# Mutations at an antibody interface with acyl carrier protein

A lone cysteine lies among leucines, isoleucines and serines on a mostly helical face of the acyl carrier protein from Sporadotrichida. Aspartates and glutamates accompany these residues, so the site offers both nonpolar surface and negative charge. The binder examined here is an antibody Fv. All structures and binding outcomes described below are computed, and none has been measured.

Target sequence: MVRHDGEYYADPMNVSERFIRLVALHDNVKDPSAVTLKSSFDQLHLNSLDISEILLAAEREFDLEISDDDCESFHSVNDVVEFLVRNFHTK

Starting design: VH: EVQLVESGGGLVQPGGSLRLSCAASGFTFSNAWMSWVRQAPGKGLEWVANINRDGSEKYYLDSLKGRFTISRDNAKNSLYLQMNSLRAEDTAVYYCARSRTKRPNRFDPWGQGTLVTVSS VL: DIQMTQSPSSLSASVGDRVTITCRASQGIKIWLAWYQQKPGKAPKLLLYAASRLQSGVPSRFSGSGSGTDFTLTISSLQPEDFATYYCQQGIQPPLTFGQGTKVEIK

Modelled complex:
């Protein structure tokens, strides 16, 4: 977490680490240590159901709602992290 | 506004062929999975086929495999269903639908449908 | 294939009634269920997805619940425009399958 003007802001590294953990912990990820920002969901062999579960976990972890259009735009770990950094604000 | 408009339905004899079209507007067609879903008169809904964004992956109801081919032309914002060796049980309204996949497979929106009647 | 079974097949209710429709999957589908409304002569319209998430533009009198194999669609106060057939649909795996439908008639 990064503090500015008495407000807590999302730390990009913290967001990255938290989301990578959600991906790495998913049942169908065979090598958790291989998950990086550059990983695509195709390279991780994740199907649409796997991605759906990961994105649901992200909504719960970051207490935010992801629109249908945003969900459909995500192809890589970094795509989601960029979205989360832009949209997640700690309270 | 997002629109899907089907065309190409009509009356055809058993063993004949038809090609259905679906014109899409109001969204980035090339970013969406697309589906055909059919409904026989007075009956429920039956999923027919899915196609991914670039057309490299196609999925069919098993009983239709080999007779029906889903395809798309992203330059024309169009989805197609080629139906061959048609049978009386293929008589239905055929709907084009955008497939949402990442919360997972569901259909929004649907076109108005086009009627295919397979009859002597 | 995953069979989806709806209950009841039809019902009649008065404006203002609470209406409940159930959907049962033949095997676990977690929360990956959608509900559709179809009026005569019209295309289906998505109401809910992920069991309980309301699609944009759908009135809040519609709600959904359930997980695993047993799911419920509830209309808290039935309106005249809610006369329609309702379908559940599993989205977990192909072939994507629908329930047989529940016809709701207004008395």
């Amino acid at each position: 977490m990064v503090r500015h003007d008495g407000e807590y802001y999302a730390d990009p590294m913290n967001v990255s680490e938290r989301f990578i953990r959600l991906v790495a912990l998913h049942d169908n990820v065979k090598d958790p240590s291989a998950v990086t920002l550059k990983s695509s969901f195709d390279q991780l062999h994740l199907n649409s159901l796997d991605i759906s579960e990961i994105l649901l976990a992200a909504e719960r972890e970051f207490d935010l709602e992801i629109s249908d259009d945003d969900c459909e735009s995500f192809h890589s770990v970094n795509d989601v992290v960029e979205f989360l950094v832009r949209n997640f604000h700690t309270k | 506004e997002v629109q899907l408009v089907e065309s190409g339905g009509g009356l055809v004899q058993p063993g004949g062929s038809l090609r259905l079209s679906c014109a899409a507007s109001g969204f980035t067609f090339s970013n969406a999975w697309m589906s055909w879903v059919r409904q026989a008169p007075g009956k429920g809904l039956e999923w027919v086929a899915n196609i991914n964004r670039d057309g490299s992956e196609k999925y069919y109801l098993d009983s239709l495999k080999g007779r029906f081919t889903i395809s798309r032309d992203n330059a024309k914002n169009s989805l197609y269903l080629q139906m061959n060796s048609l049978r009386a049980e293929d008589t239905a309204v055929y709907y084009c639908a955008r497939s949402r996949t990442k919360r997972p497979n569901r259909f929004d929106p649907w076109g108005q449908g086009t009627l295919v009647t397979v009859s002597s | 294939d995953i069979q989806m079974t709806q209950s009841p097949s039809s019902l009649s209710a008065s404006v203002g009634d609470r209406v409940t429709i159930t959907c049962r999957a033949s095997q676990g589908i977690k929360i990956w269920l959608a509900w559709y409304q179809q009026k005569p002569g019209k295309a289906p319209k998505l109401l809910l997805y992920a069991a309980s998430r309301l699609q944009s533009g759908v009135p809040s009198r519609f709600s959904g619940s359930g997980s695993g194999t047993d799911f419920t669609l509830t209309i808290s106060s039935l309106q005249p425009e809610d006369f329609a057939t309702y379908y559940c649909q599993q989205g977990i795996q192909p072939p994507l399958t629908f329930g047989q439908g529940t016809k709701v008639e207004i008395k």

Antibody residues carry the prefix H: for the heavy chain or L: for the light chain, and target residues carry none. Numbering runs sequentially along each chain and follows no antibody scheme. At the start, CDR-H3 supplies most of the interface, with H:Arg100, H:Arg103 and H:Arg106 pairing with acidic residues, while the light chain meets Leu49, Ser52, Glu53 and Glu59. Each variant is built on the best design so far and compared with it.

1. H:K102F + H:N105H is predicted to stabilize the complex, and both mutations are kept. H:Lys102 lies against Ile51, Leu55, Cys71 and Glu72 and forms hydrogen bonds with Glu72 and the Phe74 backbone. Phenylalanine gives up those bonds and rests on Ser48, Ile51, Cys71 and Glu72, while neighbouring H:Thr101 moves its backbone hydrogen bond from Glu72 to Ser48. H:Asn105 only grazes Ser48, and the histidine makes no lasting contact. An aromatic ring plausibly suits the nonpolar surface of Ile51 and Cys71, although the two mutations cannot be separated.

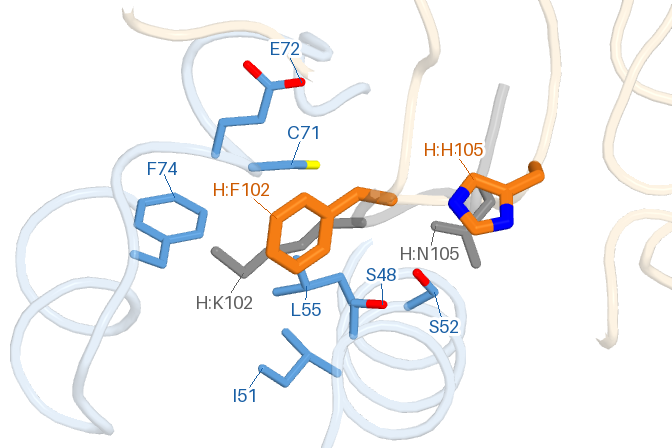
H:K102F + H:N105H near Ser48, Ile51, Cys71 and Glu72, with old side chains in gray, new ones in orange and target residues in blue. In every panel, a dashed line is a polar contact in that particular model; a bond that most other predictions lack is treated as absent in the text.

2. With L:I92V, predicted stability is essentially unchanged, and the isoleucine stays. This CDR-L3 residue leans on Leu49, which the shorter valine scarcely reaches. The contact therefore seems to contribute little.

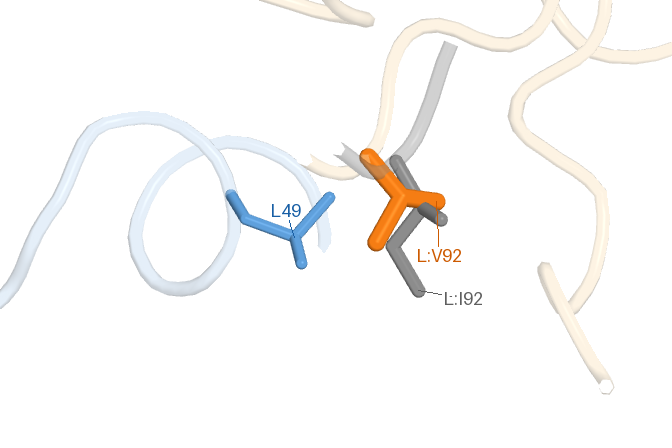
L:I92V beside Leu49 of the target.

3. The mutation L:W32T is predicted to destabilize the complex and is discarded. In CDR-L1, the tryptophan spreads across Leu49, Ser52 and Glu53, a surface that a small threonine probably cannot cover. The variant yields no reliable binding arrangement, however, so its contacts are unknown.

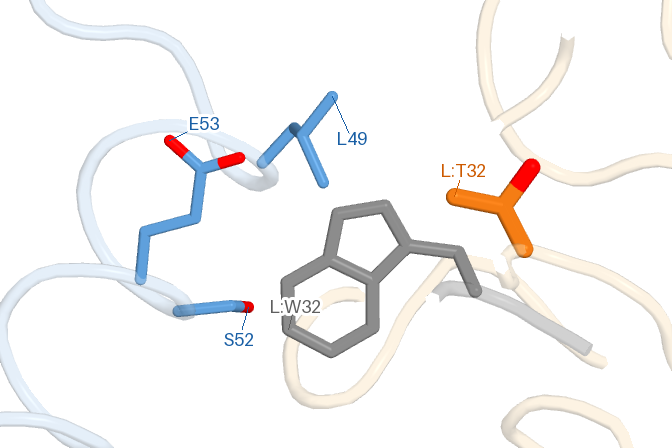
L:W32T with target residues Leu49, Ser52 and Glu53.

4. H:P104G is predicted to stabilize the complex and joins the best design so far. The CDR-H3 proline touches Leu49, whereas glycine has no steady partner. The antibody shifts on the target: H:Arg53 gains hydrogen bonds to His75 and the Glu72 backbone, H:Phe102 exchanges Ser48 and Ile51 for Ser52, and H:Thr101 loses its bond to Ser48. Since glycine allows backbone angles that proline forbids, the benefit may come from letting the loop settle differently.

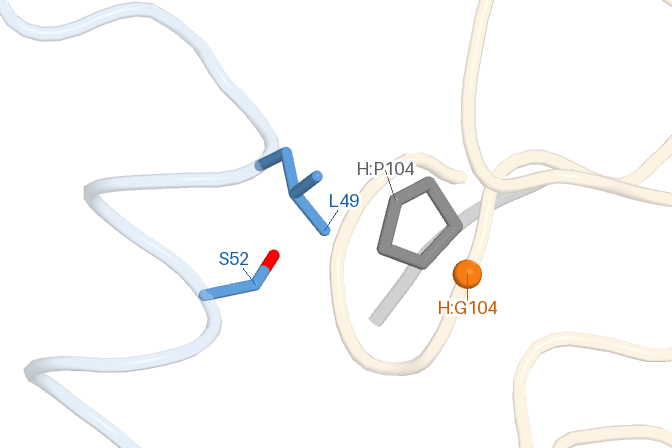
H:P104G near Leu49 and Ser52 of the target.

5. Together, H:F102A + H:R106P are predicted to destabilize the complex, so neither is retained. In the best design so far, H:Phe102 contacts Ser52, Leu55, Leu56, Ile66 and Cys71. Alanine keeps only the packing against Cys71, though its backbone bonds to Ser52 and Glu72 as the antibody moves again. Proline at H:106 removes the salt bridge to Asp68. Lost nonpolar contact, lost charge pairing or a constrained backbone could each be responsible.

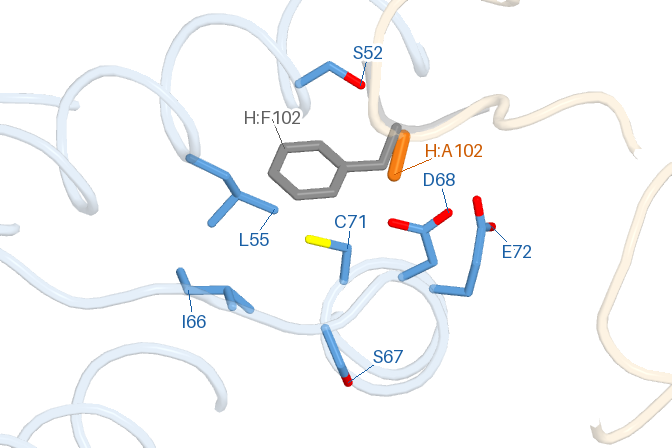
H:F102A among target residues including Ser52, Leu55, Ile66, Cys71 and Glu72.

6. The single mutation H:R103F is predicted to stabilize the complex and is carried forward. Arginine forms a salt bridge with Glu59 and a hydrogen bond to the Ile66 backbone. Phenylalanine instead lies against Ser52, Leu55, Leu56 and Cys71, and its backbone bonds to Ser52. An accompanying shift returns H:Thr101 and H:Phe102 to Ser48. Even on this acidic target, covering the leucines and cysteine appears to be worth more at this position than pairing charges.

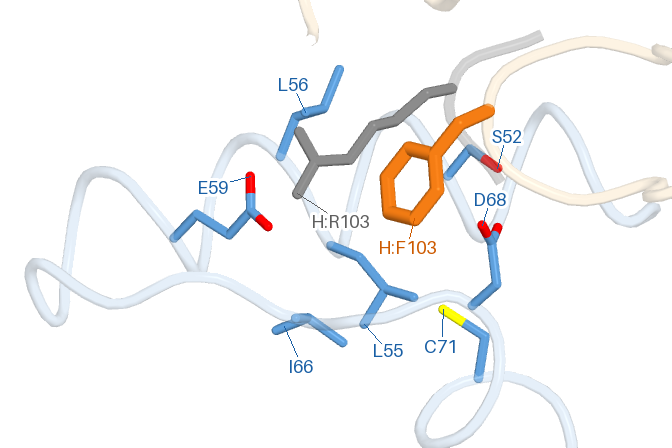
H:R103F with target residues Ser52, Leu55, Leu56, Glu59, Ile66 and Cys71.

7. H:F102L + H:F103R is predicted to destabilize the complex greatly, and both phenylalanines remain. Leucine at H:102 reaches the same partners as the ring it replaces, namely Ser48, Ile51 and Cys71. Arginine at H:103 forms salt bridges with Glu59 and Asp68 and bonds to the Ile66 backbone, but abandons the packing against Ser52, Leu55, Leu56 and Cys71. Variant 6 suggests that this reversal is costly, and the smaller leucine may add to the loss.

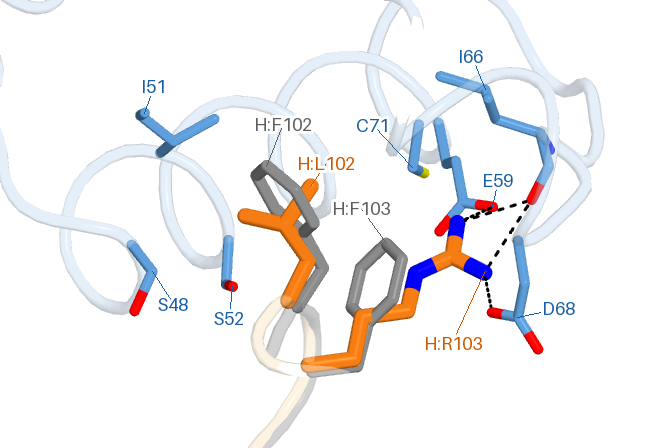
H:F102L + H:F103R near Ser48, Ile51, Glu59, Asp68 and Cys71 of the target.

8. A large destabilization is predicted for H:F103S + H:R106F, which is set aside. Serine is too small to replace the ring over Leu55, Leu56 and Cys71, and phenylalanine at H:106 has no charge with which to pair with Asp68. These explanations rest on the former contacts alone, because the variant cannot be placed on the target with confidence.

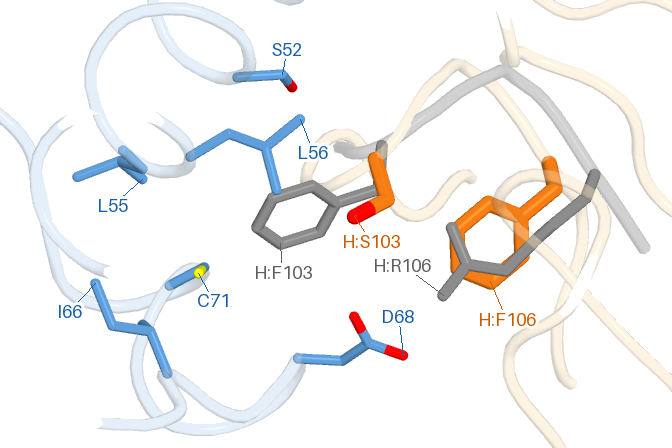
H:F103S + H:R106F with target residues including Leu55, Leu56, Asp68 and Cys71.

9. The pair H:G104Y + L:Y49K is predicted to destabilize the complex strongly and is dropped. Glycine at H:104 brushes Leu49, and the much larger tyrosine achieves only glancing contact with Leu49 and Ser52. In the light-chain framework, lysine turns a marginal contact with Asp68 into a salt bridge, while Glu72 changes partner from H:Arg53 to H:Arg100. These contacts do not explain the loss. One possibility is that the loop depends on the backbone freedom of glycine.

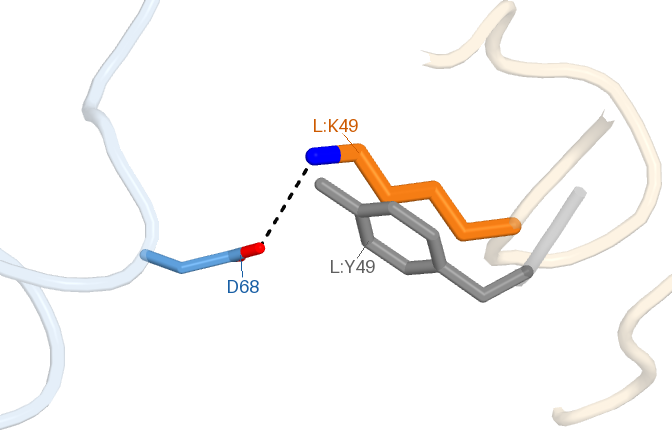
L:Y49K beside Asp68 of the target.

10. H:T101P + L:Y49N is predicted to stabilize the complex, and this variant becomes the best design so far. Proline preserves the backbone hydrogen bond from H:101 to Ser48 and adds contact with Glu72. That glutamate also meets H:Phe102 and pairs with H:Arg100 in place of H:Arg53. Asparagine at L:49 loses the faint contact of tyrosine with Asp68. Proline may hold the loop in a favorable shape, but a contribution from the framework mutation cannot be excluded.

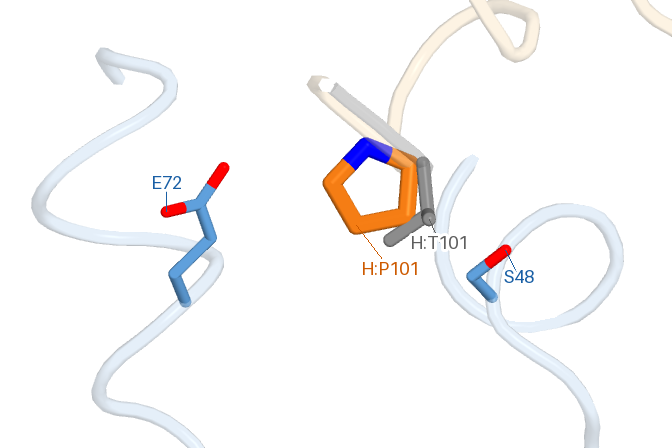
H:T101P with target residues Ser48 and Glu72.

11. For H:P101Y + L:R53H, the prediction is a marked destabilization, and neither mutation is adopted. Tyrosine loses both the bond to Ser48 and the contact with Glu72, merely skimming Ser48 and Leu49. In CDR-L2, L:Arg53 pairs with Glu59 and bonds to the Ile66 backbone, whereas the shorter, largely neutral histidine only just reaches Glu65. Separate parts of the interface thus lose interactions at once, and either could dominate the outcome.

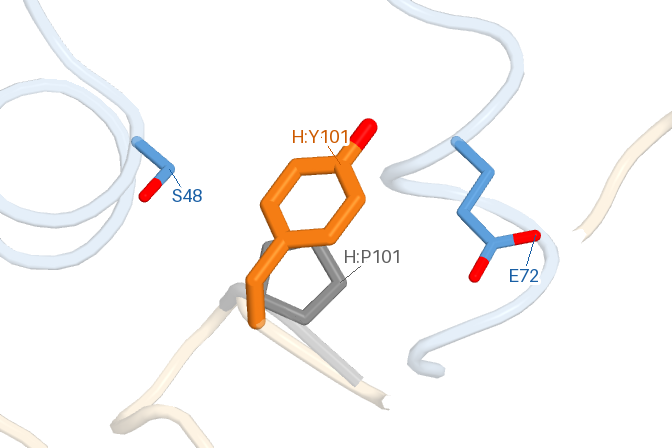
H:P101Y near Ser48 and Glu72 of the target.

12. H:S99Y + H:R106K is predicted to stabilize the complex, and both mutations are carried forward. Neither serine nor tyrosine at H:99 makes sustained contact with the target, and lysine at H:106 maintains the salt bridge to Asp68. The visible gain lies nearby, where H:Arg98 now pairs with Glu72. This suggests an indirect adjustment of CDR-H3, to which either mutation might contribute.

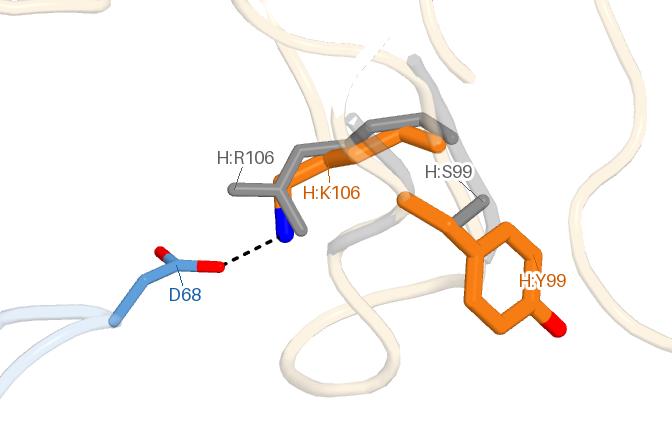
H:S99Y + H:R106K with Asp68 of the target.

13. Combining H:R100T + H:F102T is predicted to destabilize the complex severely, so the best design so far stands. Threonine at H:100 still touches Asp68 but loses the salt bridges to Asp69 and Glu72. At H:102, threonine retains Cys71 and gains a hydrogen bond to Asp68, yet no longer covers Ser48, Ile51 or Glu72. H:Phe103 picks up Ile66 and Asp68, which apparently does not offset the combined removal of a charge and a ring.

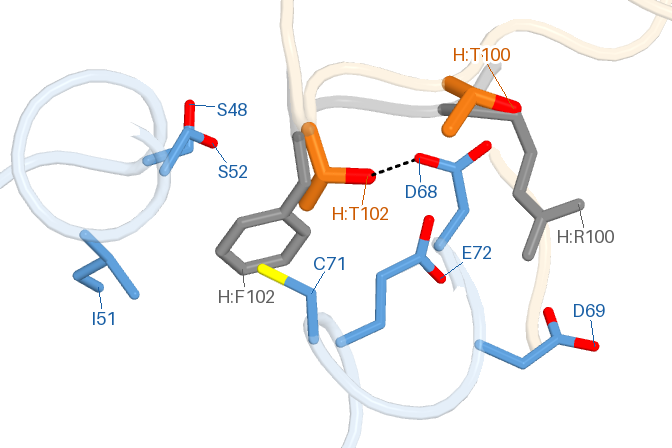
H:R100T + H:F102T among target residues Ser48, Ile51, Asp68, Asp69, Cys71 and Glu72.

14. H:F102Y + H:F103W leaves predicted stability about the same, and the phenylalanines are retained. Tyrosine reproduces the contacts of H:Phe102. Tryptophan keeps those of H:Phe103, extends to Glu59, Ile66 and Asp68, and bonds to the Ile66 backbone. Meanwhile, L:Trp32 loses contact with Glu53 and Leu56. Larger aromatic residues seem to be tolerated, with gains in one chain perhaps cancelled by losses in the other.

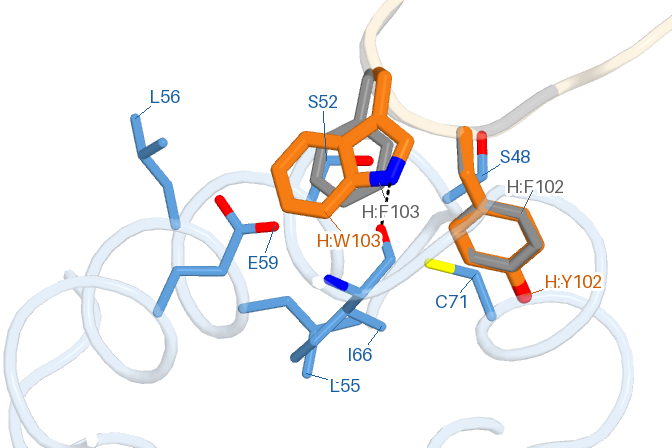
H:F102Y + H:F103W near Ser48, Leu55, Leu56, Glu59, Ile66 and Cys71 of the target.

15. The variant H:F102P + H:K106P is predicted to destabilize the complex substantially and is rejected. Proline at H:102 keeps Cys71 and Glu72 but releases Ser48 and Ile51, and proline at H:106 forfeits the salt bridge to Asp68. Neighbours are affected too, as H:Arg98 parts from Glu72, H:Pro101 loses its bond to Ser48 and H:Phe103 leaves Leu55. New interactions of H:His105 with Ser48 and L:Arg53 with Asp68 evidently fail to compensate. Such widespread changes suggest that the added prolines distort the loop.

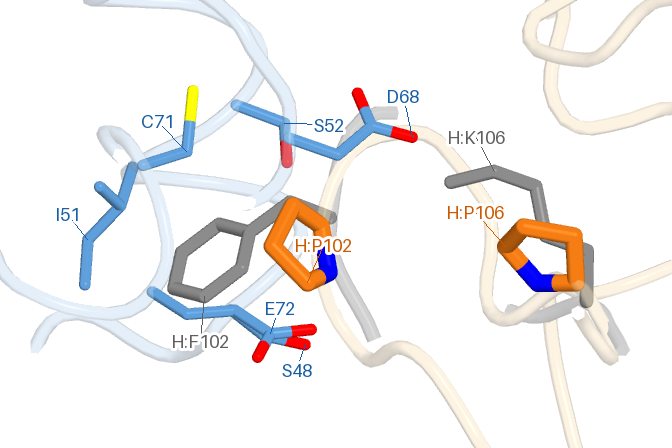
H:F102P + H:K106P with target residues Ser48, Ile51, Asp68, Cys71 and Glu72.

The best design overall is variant 12, which is predicted to form a far more stable complex than the starting antibody and has a confidently modelled interface. It carries H:S99Y + H:T101P + H:K102F + H:R103F + H:P104G + H:N105H + H:R106K + L:Y49N.

Final design: VH: EVQLVESGGGLVQPGGSLRLSCAASGFTFSNAWMSWVRQAPGKGLEWVANINRDGSEKYYLDSLKGRFTISRDNAKNSLYLQMNSLRAEDTAVYYCARYRPFFGHKFDPWGQGTLVTVSS VL: DIQMTQSPSSLSASVGDRVTITCRASQGIKIWLAWYQQKPGKAPKLLLNAASRLQSGVPSRFSGSGSGTDFTLTISSLQPEDFATYYCQQGIQPPLTFGQGTKVEIK

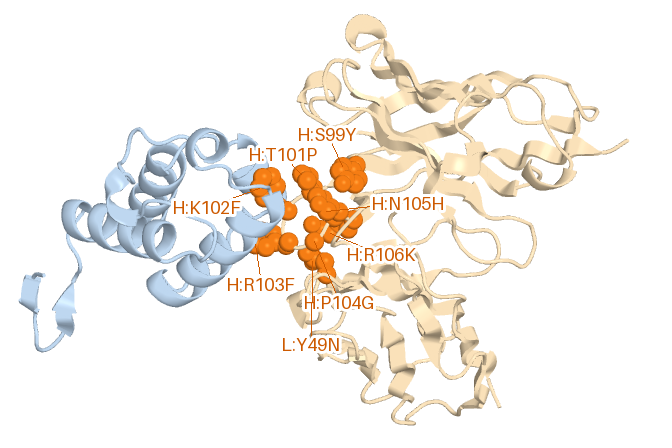
The whole final complex, with the target in pale blue, the binder in pale orange and side chains that differ from the start as orange spheres.

Against this target, the predictions favor an aromatic centre flanked by positive charge. H:Phe102 covers Ser48, Ile51, Cys71 and Glu72, H:Phe103 covers Ser52, Leu55, Leu56 and Cys71, and L:Trp32 extends the contact over Leu49 and Glu53. Single mutations support the rings at H:103 and L:32, whereas the evidence at H:102 comes only from pairs. Around them, H:Arg98 and H:Arg100 meet Asp69 and Glu72, lysine or arginine at H:106 meets Asp68, L:Lys30 meets Glu53, and L:Arg53 meets Glu59. The favored loop has proline at H:101 and glycine at H:104, with backbone hydrogen bonds to Ser48 and Ser52.

The same predictions disfavor small residues in place of the rings and arginine at H:103, despite the salt bridges it offers. On the less direct evidence of paired mutations, they also argue against removing the flanking charges, placing tyrosine at H:101 or H:104, and introducing proline at H:102 or H:106.